# A minibinder for an Lrp/AsnC family transcriptional regulator

A helical isoleucine, its hydrocarbon side chain set beside a glutamate and an aspartate, marked the site on this Lrp/AsnC family transcriptional regulator. A 90-residue minibinder faced that helix and the nearby strands with its own sheet and loops.

Target sequence: MPKRLYSAAALDETDRALLSALAEDSRMAVSELARQVGLSAPSTAERLRRLETQGVIERYTVQIDPRALGYTLQAIVRVKPLPGQLHLVEEVLRRIPEFVECDKVTGDDCFVCRLVLRSIEQLDEILSKVTERAETSTAIVKSTPVPRRLPPLAPPELEEEARPAAAGAKTASAAAASAAAPSPAARSRTKR

Starting binder: MSELEKVAKAFMEFLGVEDVDVDIFEENNLIIMNFDKNIEKLKEKFGKDVKNAIGYKKDGLWHFLLFSKKGVVIEYAYDPDKKEFKLIRQ

Predicted starting complex, target first:
Amino acid sequence: MPKRLYSAAALDETDRALLSALAEDSRMAVSELARQVGLSAPSTAERLRRLETQGVIERYTVQIDPRALGYTLQAIVRVKPLPGQLHLVEEVLRRIPEFVECDKVTGDDCFVCRLVLRSIEQLDEILSKVTERAETSTAIVKSTPVPRRLPPLAPPELEEEARPAAAGAKTASAAAASAAAPSPAARSRTKR
Amino acid sequence: MSELEKVAKAFMEFLGVEDVDVDIFEENNLIIMNFDKNIEKLKEKFGKDVKNAIGYKKDGLWHFLLFSKKGVVIEYAYDPDKKEFKLIRQ
């Protein structure tokens, strides 16, 4: 069962540093993670277990380049079910594994799907299964200027606060500034 | 002019359409054509609402799939050496 998340404020700076390190290398040993965040290995392992139990870390998996599997093309397919066909169309989409993700979006009961393809003939075959019960609009992906990535792990005000403290202010956070890990790379979710 | 551009132009001439938005994918040998400005002409020609086409190369021939909101509704094959289009399905 998925864990309920209440807010980003429930994650502390150490949790976010662990998540950032795992995002770069999920096979990093607990001892190296511990070194990076300034904790003992047992304390680090306990935090990781908590993040997993709470569902902050959903799962560990691999990301594979579809082109290595022969999927040299991708398409974005908008699917609008015919009246009364919504549930059946959703089931058809679930049965076609080349739809690697599909969101039901607000508005006119539309699905926006990402399709991976080995050929244009495969597109034709797949669409024929969908168009029995739905209208479709297909766009071939030209490029992916922003690949899927994690969002910022902290609110902007938390990142702003940490930066000036590291520069030399001797307040309650001075010890944390000396141990601060590098900030995560800036990330943008800009559509192109 | 690249081969794909020449083939796209040949198909536009064959259809009798102009002012077509064309995207060329050289790496994949794909030609993507948008007919939004020619829907009336193509409906008159084919009796169908043709919105776009995808051209791809297979076994030395170019295949053009013409799409409506109901999927592929027309297919042509083009031999670039003979400069001939052949209807495959409708």
């Amino acid at each position: 069962m998925p864990k309920r998340l209440y807010s980003a404020a429930a994650l502390d700076e150490t949790d976010r540093a662990l998540l950032s390190a795992l995002a770069e290398d999920s096979r990093m040993a607990v001892s190296e993670l511990a070194r990076q965040v300034g904790l003992s290995a047992p304390s680090t392992a306990e935090r990781l277990r908590r993040l997993e139990t709470q569902g902050v870390i959903e799962r560990y998996t691999v990301q594979i380049d579809p082109r290595a599997l022969g999927y040299t093309l991708q398409a974005i397919v908008r699917v609008k079910p015919l009246p009364g066909q919504l549930h059946l169309v959703e089931e058809v989409l679930r049965r076609i594994p080349e739809f690697v993700e599909c969101d039901k979006v607000t508005g006119d009961d539309c699905f926006v799907c990402r399709l991976v393809l080995r050929s244009i003939e495969q597109l034709d075959e797949i669409l024929s299964k969908v168009t029995e019960r739905a209208e479709t609009s297909t766009a071939i992906v030209k490029s992916t200027p922003v690949p899927r990535r994690l969002p910022p792990l902290a609110p902007p005000e938390l990142e702003e606060e940490a930066r000036p403290a590291a520069a030399g202010a001797k307040t309650a956070s001075a010890a944390a500034a000396s141990a601060a890990a590098p900030s995560p790379a800036a990330r943008s979710r800009t559509k192109r | 002019m690249s081969e794909l551009e020449k083939v796209a132009k040949a198909f536009m001439e064959f259809l009798g359409v102009e002012d077509v938005d064309v995207d060329i994918f050289e790496e994949n040998n794909l030609i993507i054509m948008n007919f939004d400005k020619n829907i009336e002409k193509l409906k008159e020609k084919f009796g169908k609402d043709v919105k776009n086409a995808i051209g791809y190369k297979k076994d030395g021939l170019w295949h053009f799939l013409l799409f409506s909101k109901k999927g592929v509704v027309i297919e042509y094959a083009y031999d670039p050496d003979k400069k001939e289009f052949k209807l495959i399905r409708q």

All structures and binding effects here were computed, and experiments might show otherwise.

At the start, binder Leu30, Ile54 and Tyr56 lay against that isoleucine, target Ile120, while binder Phe25, Ile32 and Ile54 met target Ile140. Binder Asp23, Lys58 and Arg89 formed salt bridges with target Lys142, Glu121 and Asp124, respectively. Every change was made in the binder, and each variant was built on and compared with the reference, the best design so far.

## The fourth strand and its adjoining loop

L65P left predicted binding essentially unchanged. In the fourth strand, binder Leu65 had grazed target Ile120 and Asp124, and proline kept only the light contact with Ile120. Proline usually suits strands poorly, but no clear penalty appeared. The reference kept leucine.

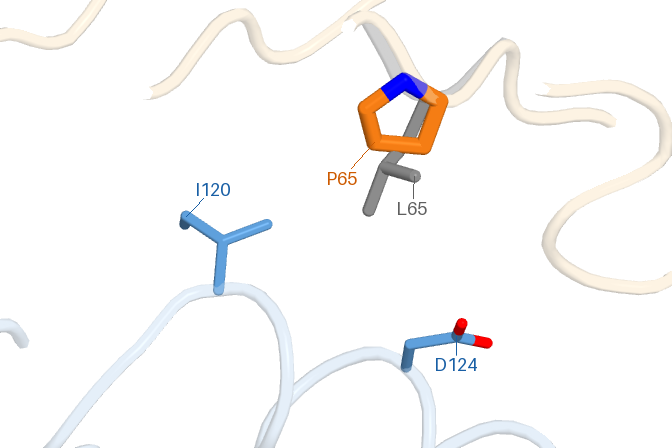
L65P beside target Ile120 and Asp124, with the old side chain gray, the new one orange and target residues blue. Only one of the repeated predictions is pictured each time, with dashes for its possible hydrogen bonds; a bond that most other predictions lack is treated as absent in the text.

K69D with K70Y was computed to be unfavorable and was dropped. Binder Asp69 preserved the backbone hydrogen bond to target Thr136 but brought a negative charge close to target Glu135. Binder residue 70 traded a slight contact with target Thr131 for packing and a hydrogen bond with Glu135. Repulsion may have outweighed that gain, although the changes were not tested separately.

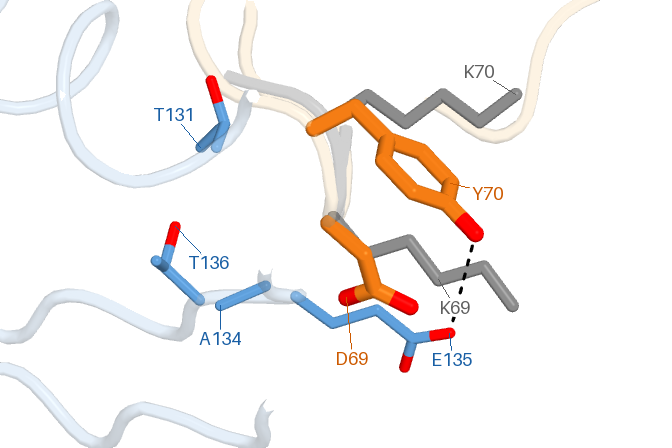
K69D and K70Y with target Thr131, Ala134, Glu135 and Thr136.

## The sheet and its margins

D21K was predicted to boost binding and entered the reference. Neither aspartate nor lysine at this first-strand position made a lasting contact with the target, so the contacts did not explain the benefit of reversing the charge.

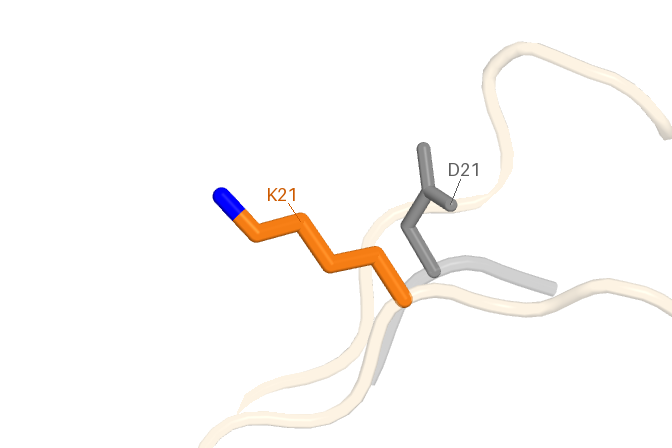
D21K, with no target residue near enough to draw.

The variant carrying F25L and F67Y was predicted to bind worse and was set aside. Binder Phe25, in the first strand, had spanned target Ile140, Val141 and Lys142, whereas leucine reached only Lys142. Binder Tyr67 still rested on target Leu123 and Leu127, and binder Asn28 gained a hydrogen bond to the backbone of target Thr72. The cost may have come from lost packing or from placing a hydroxyl beside nonpolar leucines.

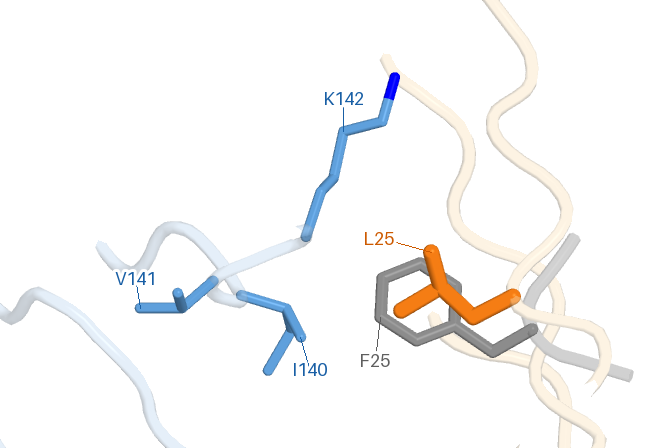
F25L with target Ile140, Val141 and Lys142.

With M33L and D36E, predicted binding was about the same, and the reference stood. Neither binder position, one in the second strand and one in a loop, engaged the target steadily before or after these conservative changes.

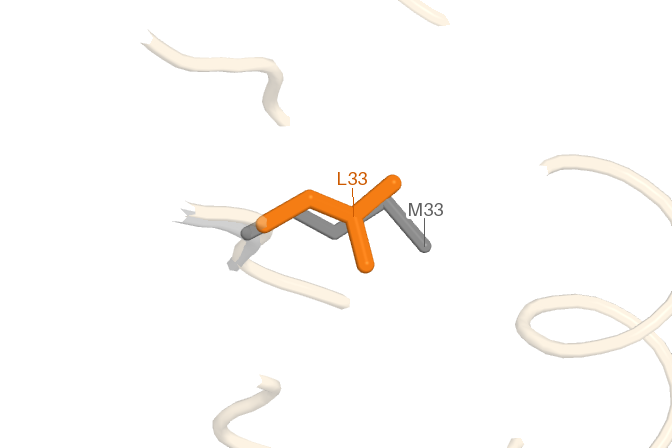
M33L, with no target residue within drawing range.

## The loops and the helix-facing strands

Together, K70E and G71E were predicted to diminish binding greatly and were discarded. Binder Lys70 had made a backbone hydrogen bond to target Thr131, and binder Gly71 had brushed target Thr131 and Thr136. The variant could not be placed reliably on the target, leaving its contacts unknown. Added negative charge near target Glu135, or the loss of glycine's backbone freedom, could have unsettled the loop.

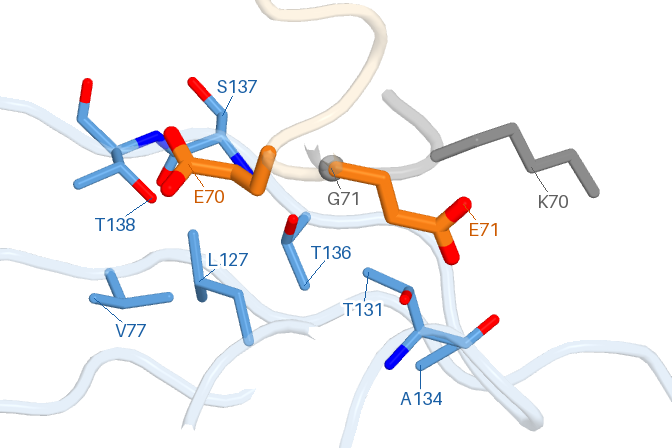
K70E and G71E laid onto the reference pose, with target Val77, Leu127, Thr131, Ala134, Thr136, Ser137 and Thr138.

Predicted binding improved with L30V and F67L, and both were carried forward. In the second strand, binder Val30 kept contact with target Ile120 but gave up target Leu73. Binder Leu67 only skimmed target Leu127, where phenylalanine had pressed against both Leu123 and Leu127. The binder shifted, and its Asn28 and Asn52 gained hydrogen bonds to target Thr72 and the backbone of target Thr138, respectively. The smaller side chains may jointly have allowed a better seating.

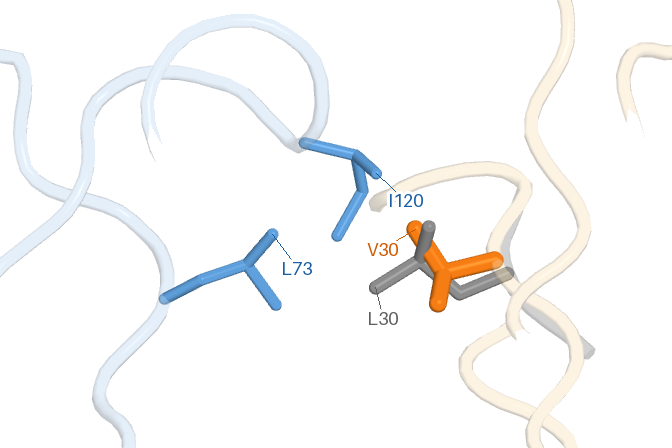
L30V with target Leu73 and Ile120.

N28H combined with V50I reduced predicted binding, so neither was kept. Binder Asn28 had hydrogen-bonded to target Thr72 and leaned on target Leu73; histidine merely lay against Thr72. Binder residue 50 had no steady target contact in either form. The lost interactions at position 28 were thus the likelier cause, though that change was not isolated.

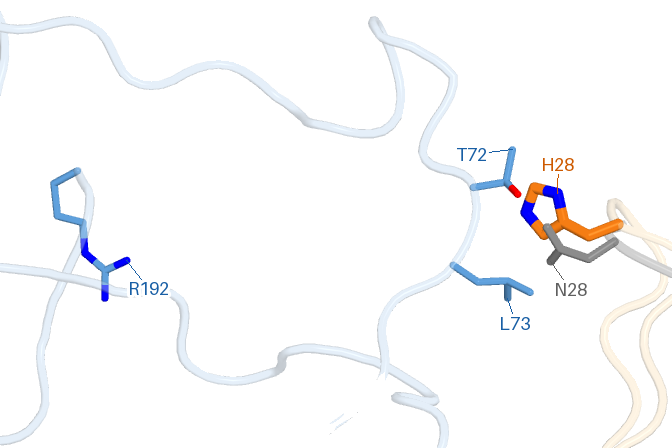
N28H with target Thr72, Leu73 and Arg192.

The pairing of Y56W and G71A was computed to be strongly unfavorable and was rejected. Binder Tyr56, in the third strand, had covered target Ile120 and Glu121, while binder Gly71 lightly touched target Thr131 and Thr136. No dependable arrangement of the complex emerged. Both changes added bulk, so crowding at either position was plausible.

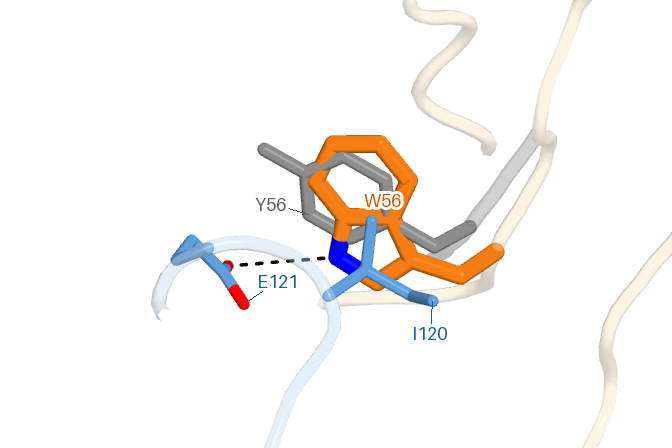
Y56W with target Ile120 and Glu121.

A variant with K69R and R89V was predicted to bind far worse and went no further. Binder Lys69 had lain along target Glu135 and shared a backbone hydrogen bond with target Thr136, and binder Arg89, in the sixth strand, had paired with target Asp124. The new binding geometry was uncertain. Arginine conserved the charge at position 69, but valine could not form a salt bridge, suggesting one source of the loss.

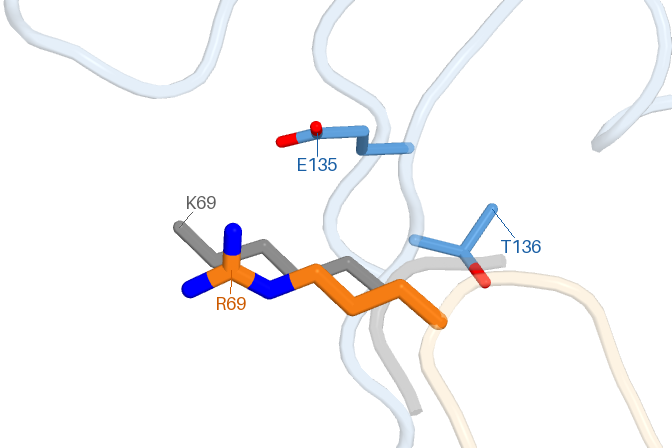
K69R with target Glu135 and Thr136.

Predicted binding fell sharply with Y56T and L65E, and the reference was retained. Binder Tyr56 had contacted target Ile120 and Glu121, and binder Leu65 by then rested against target Asp124. The variant had no trustworthy placement. Threonine probably offered less packing surface, and glutamate may have been repelled by the acidic helix.

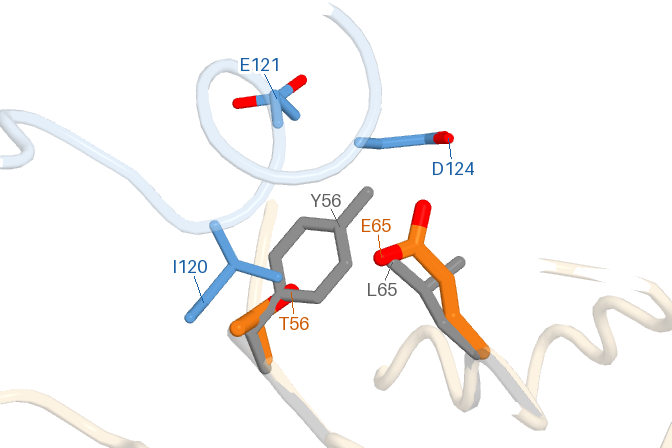
L65E and Y56T laid onto the reference pose, with target Ile120, Glu121 and Asp124.

## The hydrophobic face and its surroundings

F25L with I32V was computed to be favorable, and this variant became the reference. Binder Leu25 replaced the ring's firm packing on target Ile140, Val141 and Lys142 with glancing contacts to those residues and target Leu73. Binder Val32 held on to Ile140, and binder Val30 gained contact with Leu73, although binder Asn28 lost its hydrogen bond to target Thr72. Since F25L had earlier belonged to an unfavorable pair, the difference presumably lay in its partner change or in the altered reference.

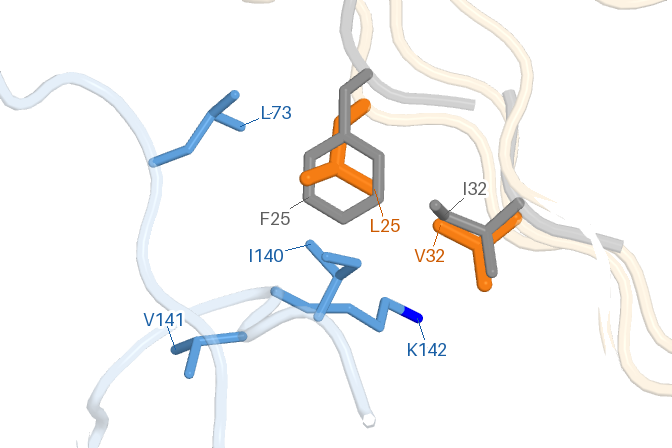
F25L and I32V with target Leu73, Ile140, Val141 and Lys142.

M12Q made no appreciable difference to predicted binding and was not adopted. This fitted a position in the binder's first helix where neither side chain maintained contact with the target.

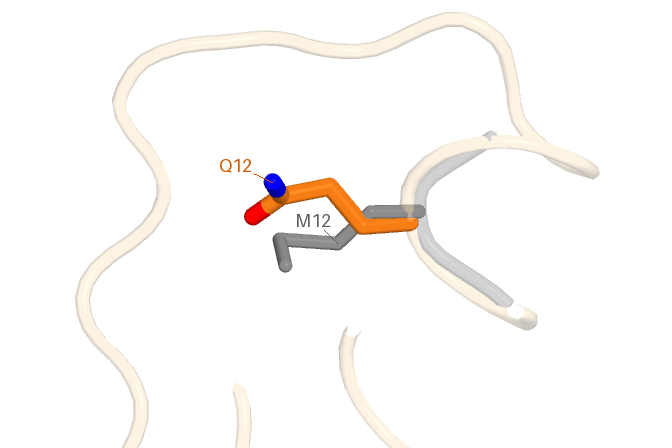
M12Q, with no target residue close enough to show.

Y56R was predicted to diminish binding severely, so tyrosine stayed. Arginine still contacted target Ile120 and Glu121 and even added a salt bridge to Glu121. However, binder Val30 lost its packing against Ile120, and binder Lys58 its packing against Glu121. Neither the new bridge nor the separation of binder Glu75 from like-charged target Asp124 compensated. Tyrosine's particular shape may have supported the neighboring contacts, an inference consistent with the tryptophan and threonine variants.

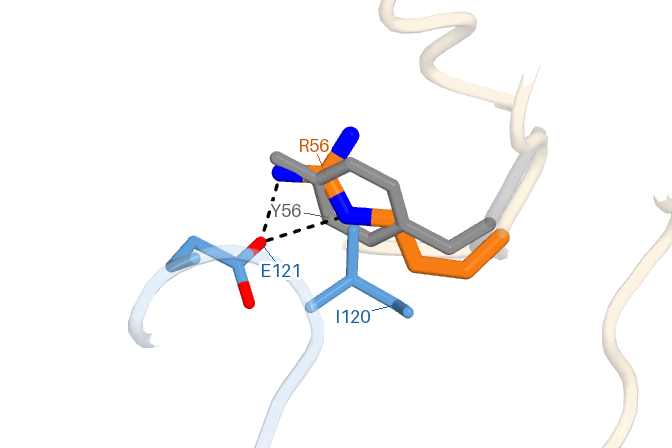
Y56R with target Ile120 and Glu121.

With L25Q, predicted binding was reduced, and leucine remained. Glutamine exchanged light contacts around target Leu73 and Ile140 for a hydrogen bond to the backbone of target Val141, and binder Asn28 regained its bond to target Thr72. These bonds may not have repaid the cost of stripping water from an amide beside a largely nonpolar patch.

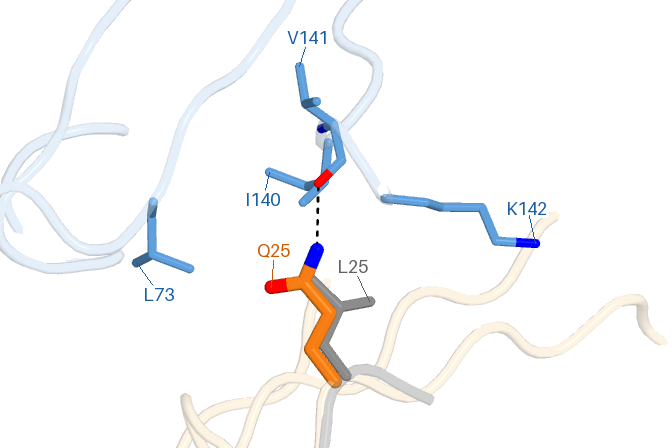
L25Q with target Leu73, Ile140, Val141 and Lys142.

## The whole interface

The best design carried D21K, F25L, L30V, I32V and F67L. It was predicted to bind far better than the starting binder, and its interface was modelled with confidence.

Final binder: MSELEKVAKAFMEFLGVEDVKVDILEENNVIVMNFDKNIEKLKEKFGKDVKNAIGYKKDGLWHFLLLSKKGVVIEYAYDPDKKEFKLIRQ

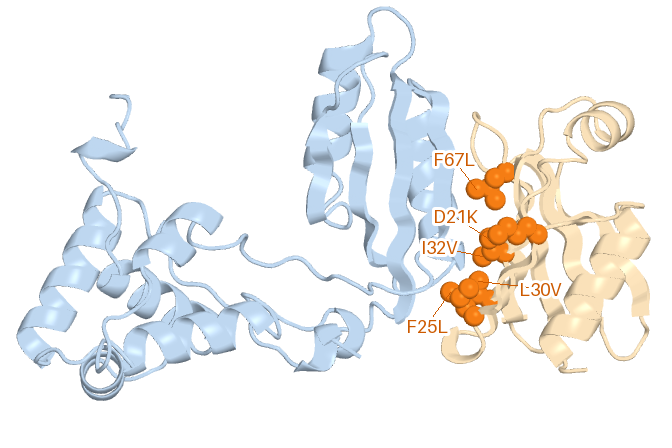
The final complex, with the target pale blue, the binder pale orange and side chains that differ from the start as orange spheres.

The predictions favored a nonpolar center, with binder Val30, Val32 and Ile54 covering target Leu73, Ile120 and Ile140, and binder Tyr56 spanning target Ile120 and Glu121. Smaller aliphatic side chains, introduced in pairs, suited binder positions 25, 30, 32 and 67. Around this center, binder Asp23, Lys58, Lys69 and Arg89 complemented the charges of target Lys142, Glu121, Glu135 and Asp124, respectively. Binder Asn28, Asn52, Lys69 and Lys70 supplied hydrogen bonds involving backbone atoms, and lysine was preferred to aspartate at binder position 21 without any steady contact.

The predictions argued against replacing binder Tyr56 or placing glutamine at binder position 25, even in exchange for a new polar bond. On the less certain evidence of paired changes, they also favored keeping binder Asn28, Gly71 and Arg89, and avoiding acidic side chains at binder positions 65 and 69 to 71.